# Substitutions in a nanobody against a SUEL-type lectin domain

The target was a SUEL-type lectin domain-containing protein from Cyprinoidei.

Target sequence: MLVQKLSWIILLLFLCQHGIEAHVICEGNAGVLSCGSPRTIRVIKANYGRTNRRTCANGVPYSQILNTRCGITVTNIVYDRCNRKQTCVVPASNSLFGDPCVGTYKYLDVTYACLR

Starting nanobody, numbered sequentially along the chain: ELQLVESGGGLVQAGGSLTVSCAASGFTFSSYHMGWSRQAPGKERELVAGITKSGGLYYADTVKGRFTISRDNAKNTLYLQMNSLKPEDTAMYYCARADTSGDGGNQFNYWGQGTQVTVSG

The predicted pose of the binder on its target:
């Protein structure tokens, strides 16, 4: 118990040093994934769609936030684009990812780490 | 007070060249990722070029090879050199800044008032 708790604490401290980032980029904007030198990006997961009505909702017509069962996994696309780079620009757009739900205002939700 | 003031837009013939500029104030310019977005009537806003605080470059496929983004941190000025202009490049061009400074800047969501570029022919 105590040894396993110490192992989890050490793992969490290691992850904090490498910087786990969860970022939301609203449709129509371009996101910037960035690591301080000499660290580089490791994409963990990415989804493009809408899974709640609160995210990227300011100023959006209500009809465009109703569908919250909207999403595609785009991890491979963002990974291929950004992995091992120090900085990577990713547009949150239907042209890059496809449109999983026409008429819904979407967002890109990216989780990545910065590794030595 | 954060200000992004675009200038240099105008009417140009197809195949021509134009440089637009953005004068920035009210923040530490050198610490922010910067970019250029454009919007034509009835179209979605599109980021056409980006430059990170460390000089990394991004170009949309629609402008790659024709447009060049640059920054002058001493003058707090962002530039977009546009060559081989096409009628499809007609749009309002906006200077864009990242939401926060440094490595924390995650998206371009602050814009100026824009400068109009019109390509005829």
């Amino acid at each position: 118990m105590l040894v396993q708790k110490l192992s989890w604490i050490i793992l969490l401290l290691f992850l904090c040093q490498h910087g786990i980032e969860a970022h939301v980029i609203c449709e129509g904007n371009a996101g910037v994934l960035s690591c301080g030198s000499p660290r580089t990006i490791r994409v963990i997961k990415a989804n493009y769609g809408r899974t709640n009505r609160r995210t990227c909702a300011n100023g959006v017509p209500y009809s465009q936030i109703l569908n919250t069962r909207c999403g595609i996994t785009v991890t491979n696309i963002v990974y291929d684009r950004c992995n091992r780079k120090q900085t990577c620009v990713v547009p949150a757009s239907n042209s890059l990812f496809g449109d999983p739900c026409v008429g819904t205002y979407k967002y890109l939700d990216v989780t990545y780490a910065c590794l030595r | 007070e954060l200000q992004l003031v675009e200038s240099g837009g105008g009417l140009v013939q197809a195949g021509g060249s134009l440089t637009v500029s953005c004068a920035a104030s009210g923040f530490t310019f050198s610490s922010y990722h910067m970019g250029w977005s454009r919007q034509a009537p009835g179209k979605e806003r599109e980021l056409v070029a980006g430059i990170t605080k460390s000089g990394g470059l991004y170009y949309a496929d629609t402008v790659k090879g024709r447009f060049t983004i640059s920054r002058d941190n001493a003058k707090n000025t962002l530039y977009l050199q546009m060559n081989s202009l096409k009628p499809e490049d007609t749009a309002m061009y906006y200077c864009a800044r990242a939401d926060t400074s440094g490595d924390g800047g995650n998206q371009f969501n602050y814009w100026g008032q824009g400068t109009q570029v019109t390509v005829s022919g």

All structures and outcomes were computed rather than measured, with each effect judged by comparing predicted interfaces.

## 1. p.Tyr58Val and p.Phe108Val

The starting nanobody served as the template, meaning the best design so far. Two of its aromatic residues, Tyr58 in CDR2 and Phe108 in CDR3, became valine. Neither had assignable contacts, because the template could not be placed reliably on the target. Against the template, the mutant lost on predicted affinity and was dropped. Its placement was also uncertain, and the effects of the two substitutions could not be separated.

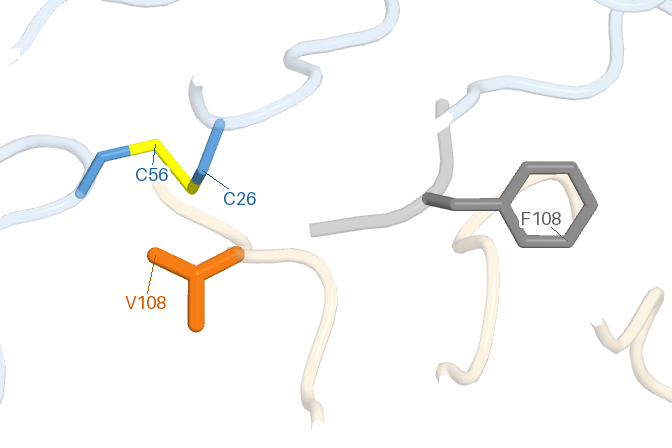
Close-up of p.Phe108Val, with the old binder laid onto the new pose, the old side chain gray, the new one orange, and target Cys26 and Cys56 blue. In every panel, a dashed line is a polar contact in that particular model; the text counts only contacts that most of the models share.

## 2. p.Phe108Arg

Binder Phe108, its partners unknown, was exchanged for a flexible, positively charged arginine. According to the model, this likely diminished binding, so phenylalanine stayed. No dependable binding geometry emerged to explain the loss.

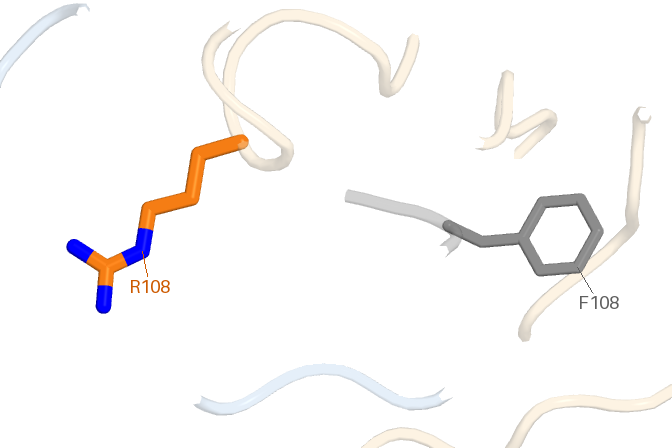
The p.Phe108Arg site, with the old binder laid onto the new pose and no target residue near enough to draw.

## 3. p.Gln107Ile

In CDR3, Gln107 had no established contacts and was replaced by isoleucine. Under this substitution the interface was predicted to weaken, and the template was kept. Isoleucine lacks glutamine's hydrogen-bonding amide, which may have mattered, but the mutant's pose was too uncertain to tell.

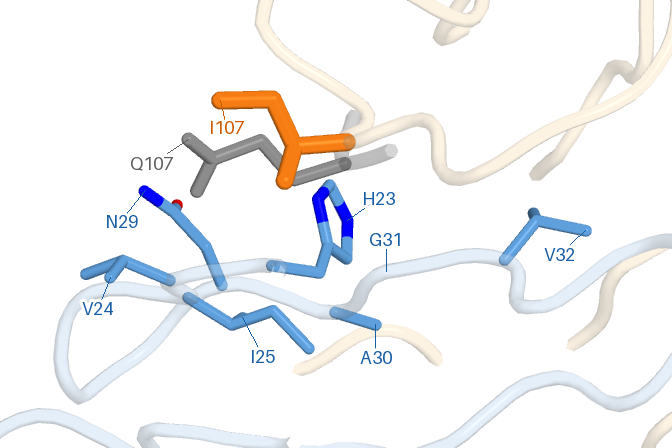
The p.Gln107Ile site with target His23 to Ile25 and Asn29 to Val32.

## 4. p.Phe108Leu

Binder Phe108, still without defined partners, became leucine. One would expect this mutant to bind about as tightly as the template, which remained in place. Leu108 formed a backbone-to-backbone hydrogen bond with target Ala30 and packed against target Val32. The tie suggested that an aliphatic side chain could stand in for the ring.

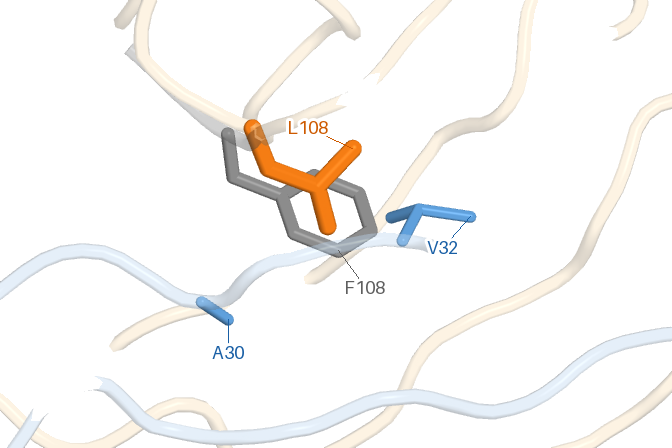
The p.Phe108Leu site beside target Ala30 and Val32.

## 5. p.His33Asn

His33 in CDR1, whose contacts were unresolved, gave way to the smaller, polar asparagine. This substitution in a binding loop was predicted to disfavor binding and was discarded. The mutant had no trustworthy pose from which to infer a cause.

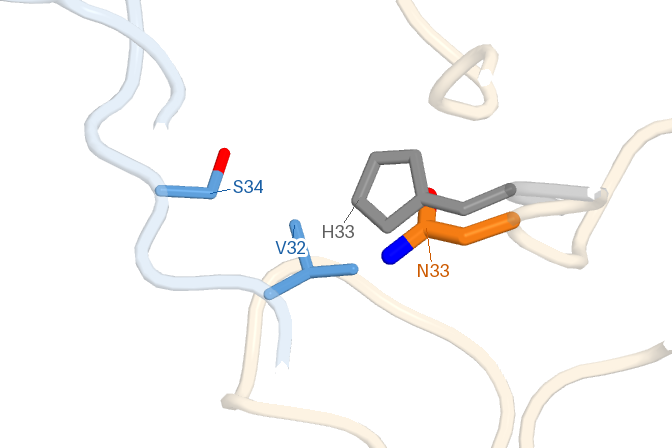
The p.His33Asn site with target Val32 and Ser34.

## 6. p.Tyr58Arg

Arginine put a positive charge in place of binder Tyr58, which had no known partner. The computed effect was unfavorable for binding, and tyrosine was retained. With the complex unresolved, loss of the ring could not be distinguished from intolerance of the charge.

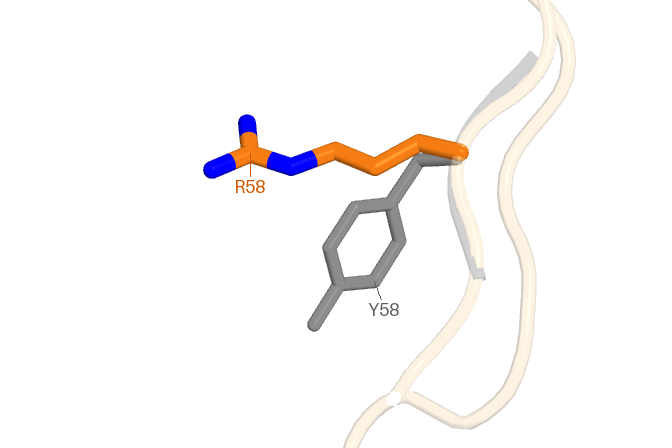
The p.Tyr58Arg site, with the old binder superposed on the new pose and no target residue within drawing range.

## 7. p.Tyr58Leu

The same unplaced CDR2 tyrosine was changed to leucine. The mutant fell behind the template in predicted affinity and was set aside. Its contacts remained uncertain, but the result suggested that hydrophobicity alone was insufficient here.

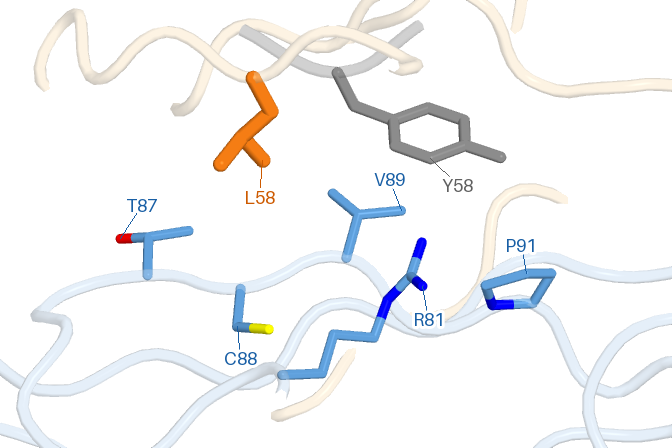
The p.Tyr58Leu site with target Arg81, Thr87, Cys88, Val89 and Pro91.

## 8. p.His33Val and p.Gln107Leu

Two polar binder residues without assigned contacts, His33 in CDR1 and Gln107 in CDR3, became aliphatic. The model indicated that the pair likely reduced binding, and neither was kept. No reliable interface appeared, and either substitution could have been responsible.

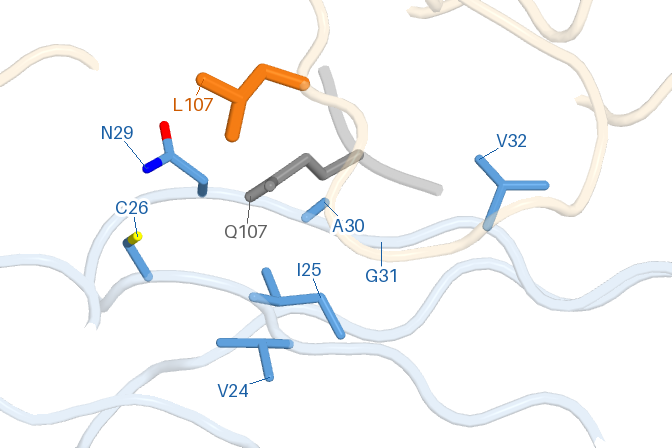
The p.Gln107Leu site with target Val24 to Cys26 and Asn29 to Val32.

## 9. p.Tyr58Glu

Binder Tyr58, its surroundings still undefined, was replaced by negatively charged glutamate. With this change the interface was expected to become weaker, so the template stood. No contacts could be trusted, but since arginine and leucine had also lost, the shared cause may have been removal of tyrosine's shape.

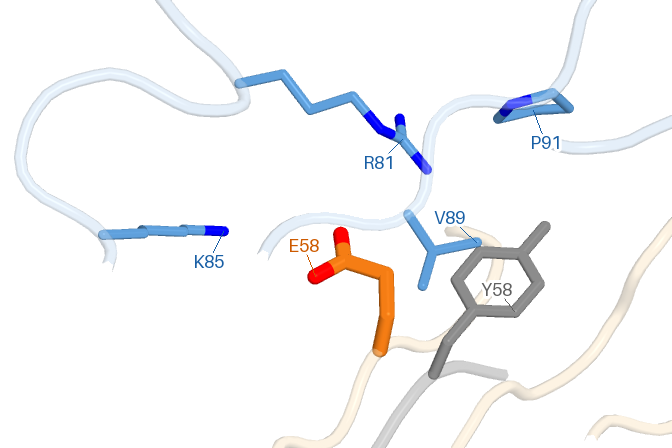
The p.Tyr58Glu site with target Arg81, Lys85, Val89 and Pro91.

## 10. p.Gly105Leu and p.Asn109Pro

In CDR3, Gly105 became leucine and Asn109 became proline; neither original residue had identifiable partners. One would expect the mutant to bind more weakly than the template, and it was not carried forward. Both substitutions restrict backbone freedom and might have hindered the loop, although no firm pose supported that inference.

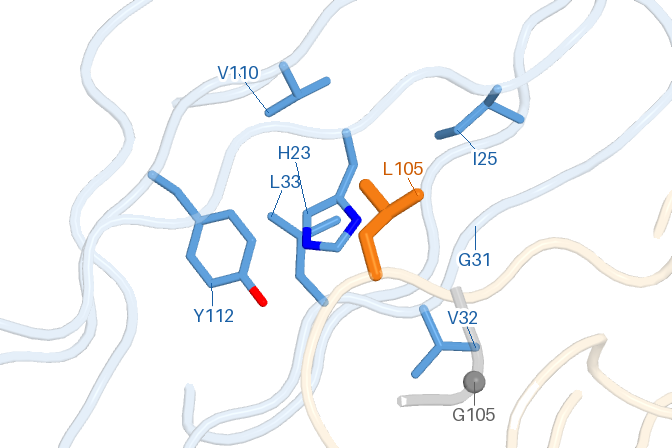
The p.Gly105Leu site, with the old binder laid onto the new pose, among target residues including His23, Val32, Leu33 and Tyr112.

## 11. p.Tyr58Ile

Isoleucine, a β-branched hydrophobic residue, replaced the unplaced binder Tyr58. This CDR2 substitution had a roughly neutral influence on predicted binding, and the template was unchanged. The pose stayed uncertain, leaving unexplained why isoleucine was tolerated when its isomer leucine was not.

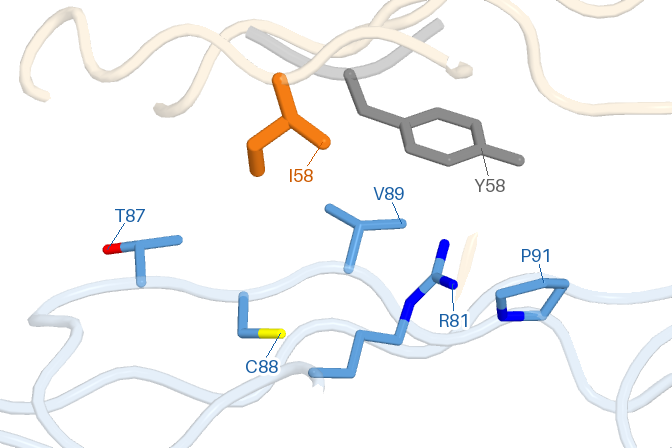
The p.Tyr58Ile site with target Arg81, Thr87, Cys88, Val89 and Pro91.

## 12. p.Phe108Trp

Binder Phe108, with no settled contacts in the template, was enlarged to tryptophan. The predicted effect on binding was unfavorable, and the mutant was dropped. It gave no reliable geometry, but together with the leucine tie and the arginine loss it suggested a preference for a moderately sized hydrophobic residue.

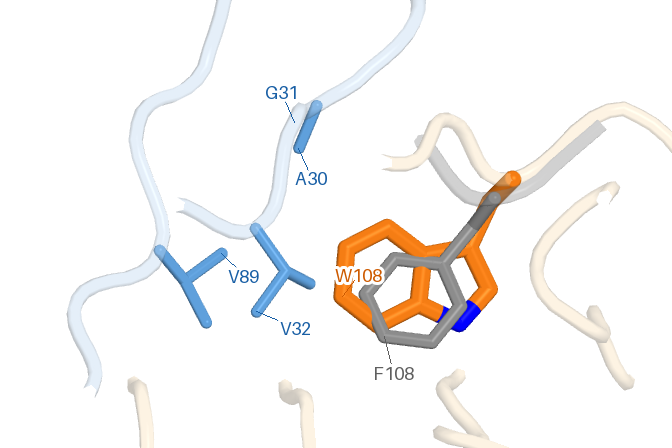
The p.Phe108Trp site with target Ala30, Gly31, Val32 and Val89.

## 13. p.Asn106Tyr

Asn106 in CDR3, also lacking defined contacts, became tyrosine. Against the template, this mutant won on predicted affinity by a wide margin and became the new template.

The nanobody now adopted a credible pose, in which the backbone of Tyr106 hydrogen-bonded to that of Val32, in a target strand. Asparagine has the same backbone groups, so this bond alone did not explain the gain. The aromatic side chain may have helped seat the loop against the strand.

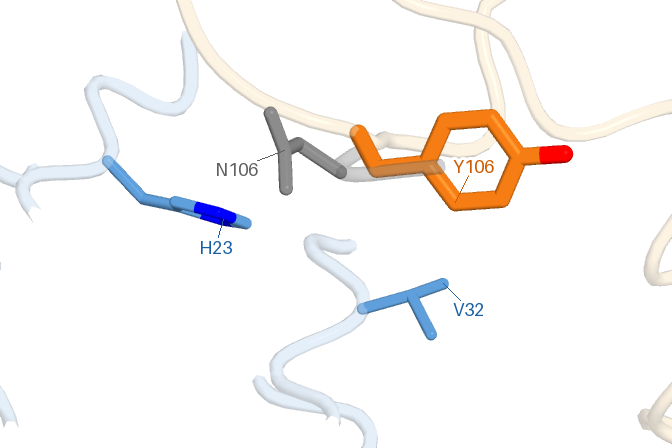
The p.Asn106Tyr site beside target His23 and Val32.

## 14. p.Asp103Gly

Asp103 in CDR3 lay against target Thr55 and Cys56 and hydrogen-bonded to the Cys56 backbone. Glycine removed its side chain. By the model's account, this likely enhanced binding, and the mutant became the template.

Gly103 only grazed target Glu21, but the pose shifted. Binder framework residue Leu47 now packed against target Val89, and the backbone of binder Tyr106 gained a hydrogen bond to target His23. Giving up the aspartate's contacts, or adding flexibility, plausibly let the nanobody settle better elsewhere.

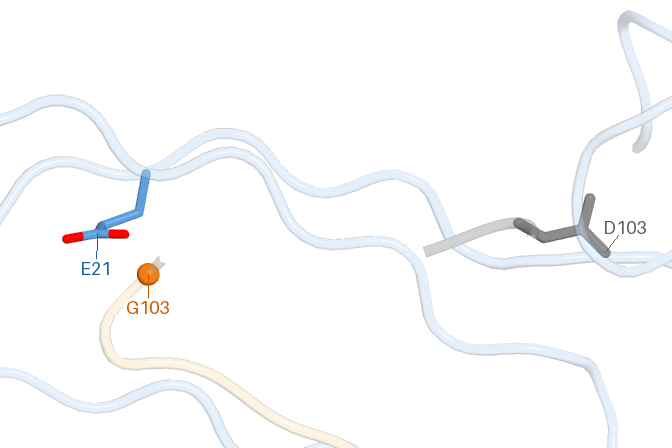
The p.Asp103Gly site near target Glu21, with the old binder laid onto the new pose.

## 15. p.Gly105Ser

Gly105 in CDR3, which only brushed target His23, Val32, Leu33, Ser34 and Tyr112, became serine. Under this substitution the modelled interface became weaker, and the template was kept.

Ser105 nevertheless packed against target His23 and Leu33 and formed hydrogen bonds to target Tyr112 and the Val32 backbone. These added contacts did not explain the loss. Burying a hydroxyl or restricting the loop may have cost more than they returned in this template.

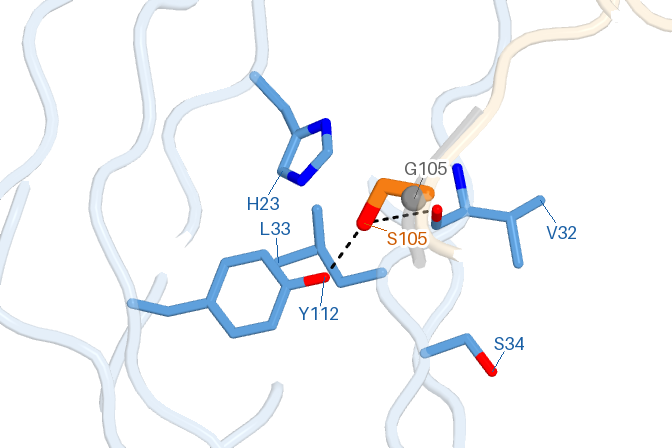
The p.Gly105Ser site with target His23, Val32, Leu33, Ser34 and Tyr112.

## 16. p.Gly105Ser and p.Asn109Ala

Serine again replaced the lightly engaged binder Gly105, while alanine replaced Asn109, a CDR3 residue in marginal contact with target Asn29. One would expect this mutant to bind more tightly than the template, and both substitutions were carried forward.

Ser105 made the same contacts as in the preceding mutant, plus a hydrogen bond to the backbone of target Ser34. Ala109 scarcely reached target Asn29, and binder Leu47 lost its packing against target Val89. Because serine alone had lost, the reversal was attributable to p.Asn109Ala, which perhaps let the loop accommodate serine better. Whether alanine would have helped without serine was not tested.

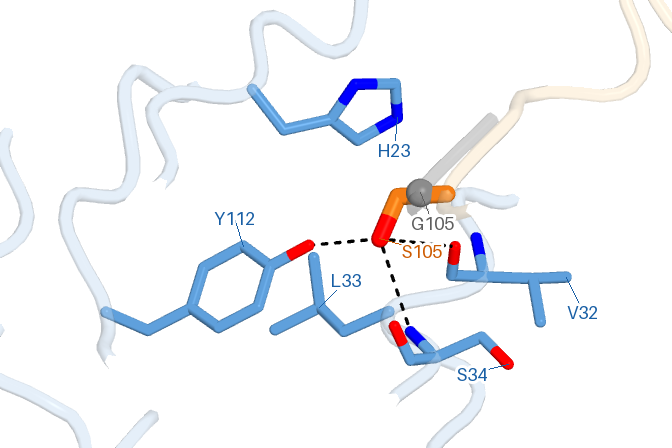
The p.Gly105Ser site in the double mutant, with target His23, Val32, Leu33, Ser34 and Tyr112.

## 17. p.Tyr106Phe and p.Gln107Leu

These CDR3 substitutions removed the hydroxyl of Tyr106 and the amide of Gln107. Tyr106 had packed against target Val32 and hydrogen-bonded through its backbone to target His23 and Val32. Gln107 had rested on target Ile25 and Asn29, with hydrogen bonds to Asn29 and the backbones of target Val24 and Cys26.

Together the substitutions were predicted to disfavor binding strongly, and were rejected. The nanobody could no longer be placed with confidence. Loss of the glutamine's hydrogen bonds was a plausible cause, consistent with the earlier isoleucine result, but a role for the tyrosine hydroxyl could not be excluded.

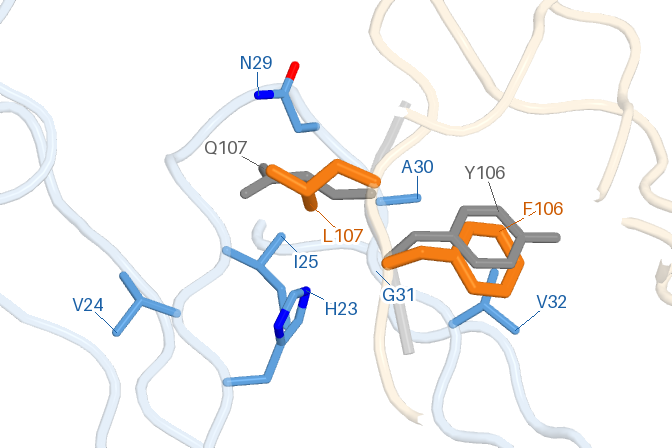
The p.Tyr106Phe and p.Gln107Leu sites with target His23 to Ile25 and Asn29 to Val32.

## 18. p.Tyr58Phe and p.Phe108Trp

Binder Tyr58, which packed against target Val89, became phenylalanine. Binder Phe108, which shared a backbone hydrogen bond with target Ala30, became tryptophan. The computed effect was highly unfavorable for binding, and the template stood. The mutant had no dependable pose. Tryptophan had already lost on its own, so its bulk may have disturbed the backbone pairing, although the missing hydroxyl at position 58 could also have contributed.

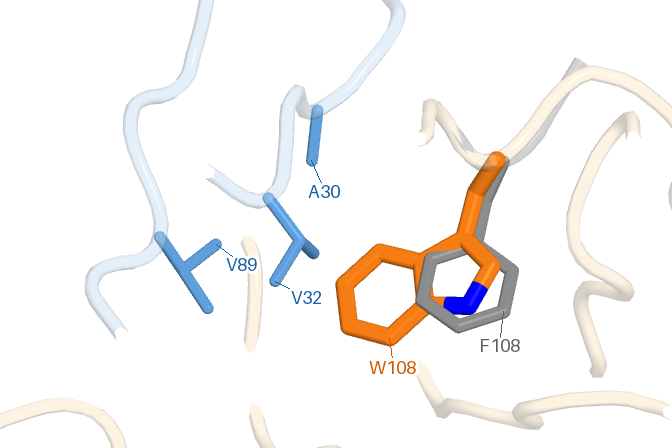
The p.Phe108Trp site with target Ala30, Val32 and Val89.

## The resulting design and the target's preferences

The best design was mutant 16, carrying p.Asp103Gly, p.Gly105Ser, p.Asn106Tyr and p.Asn109Ala. It was predicted to bind far better than the starting nanobody, through a confidently modelled interface.

Final sequence: ELQLVESGGGLVQAGGSLTVSCAASGFTFSSYHMGWSRQAPGKERELVAGITKSGGLYYADTVKGRFTISRDNAKNTLYLQMNSLKPEDTAMYYCARADTSGGGSYQFAYWGQGTQVTVSG

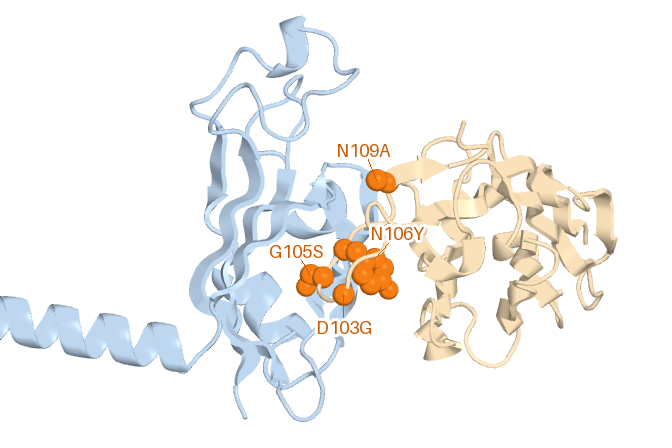
The whole final complex, with the target pale blue, the binder pale orange and the side chains that differ from the start as orange spheres.

The predictions favored a binder whose CDR3 residues 105 to 108 hydrogen-bonded to the target strands spanning His23 to Cys26 and Gly28 to Ser34, largely at backbone groups. Around this core, binder Tyr58 packed against target Val89, while framework Leu47 and Trp111 met target Ala30 and Asn29, respectively. Framework Glu44 hydrogen-bonded to the target's helical Asn94 and Ser95. These framework positions were never varied.

Within the binder, the predictions favored tyrosine at 106, glutamine with its hydrogen-bonding amide at 107, and phenylalanine at 108, where leucine tied in the starting design. They also favored glycine at 103, serine at 105 when accompanied by alanine at 109, and tyrosine at 58, which only isoleucine matched. The choices to avoid, on the same computed evidence, were aliphatic residues at 107, arginine or tryptophan at 108, charged residues or leucine at 58, and asparagine in place of His33.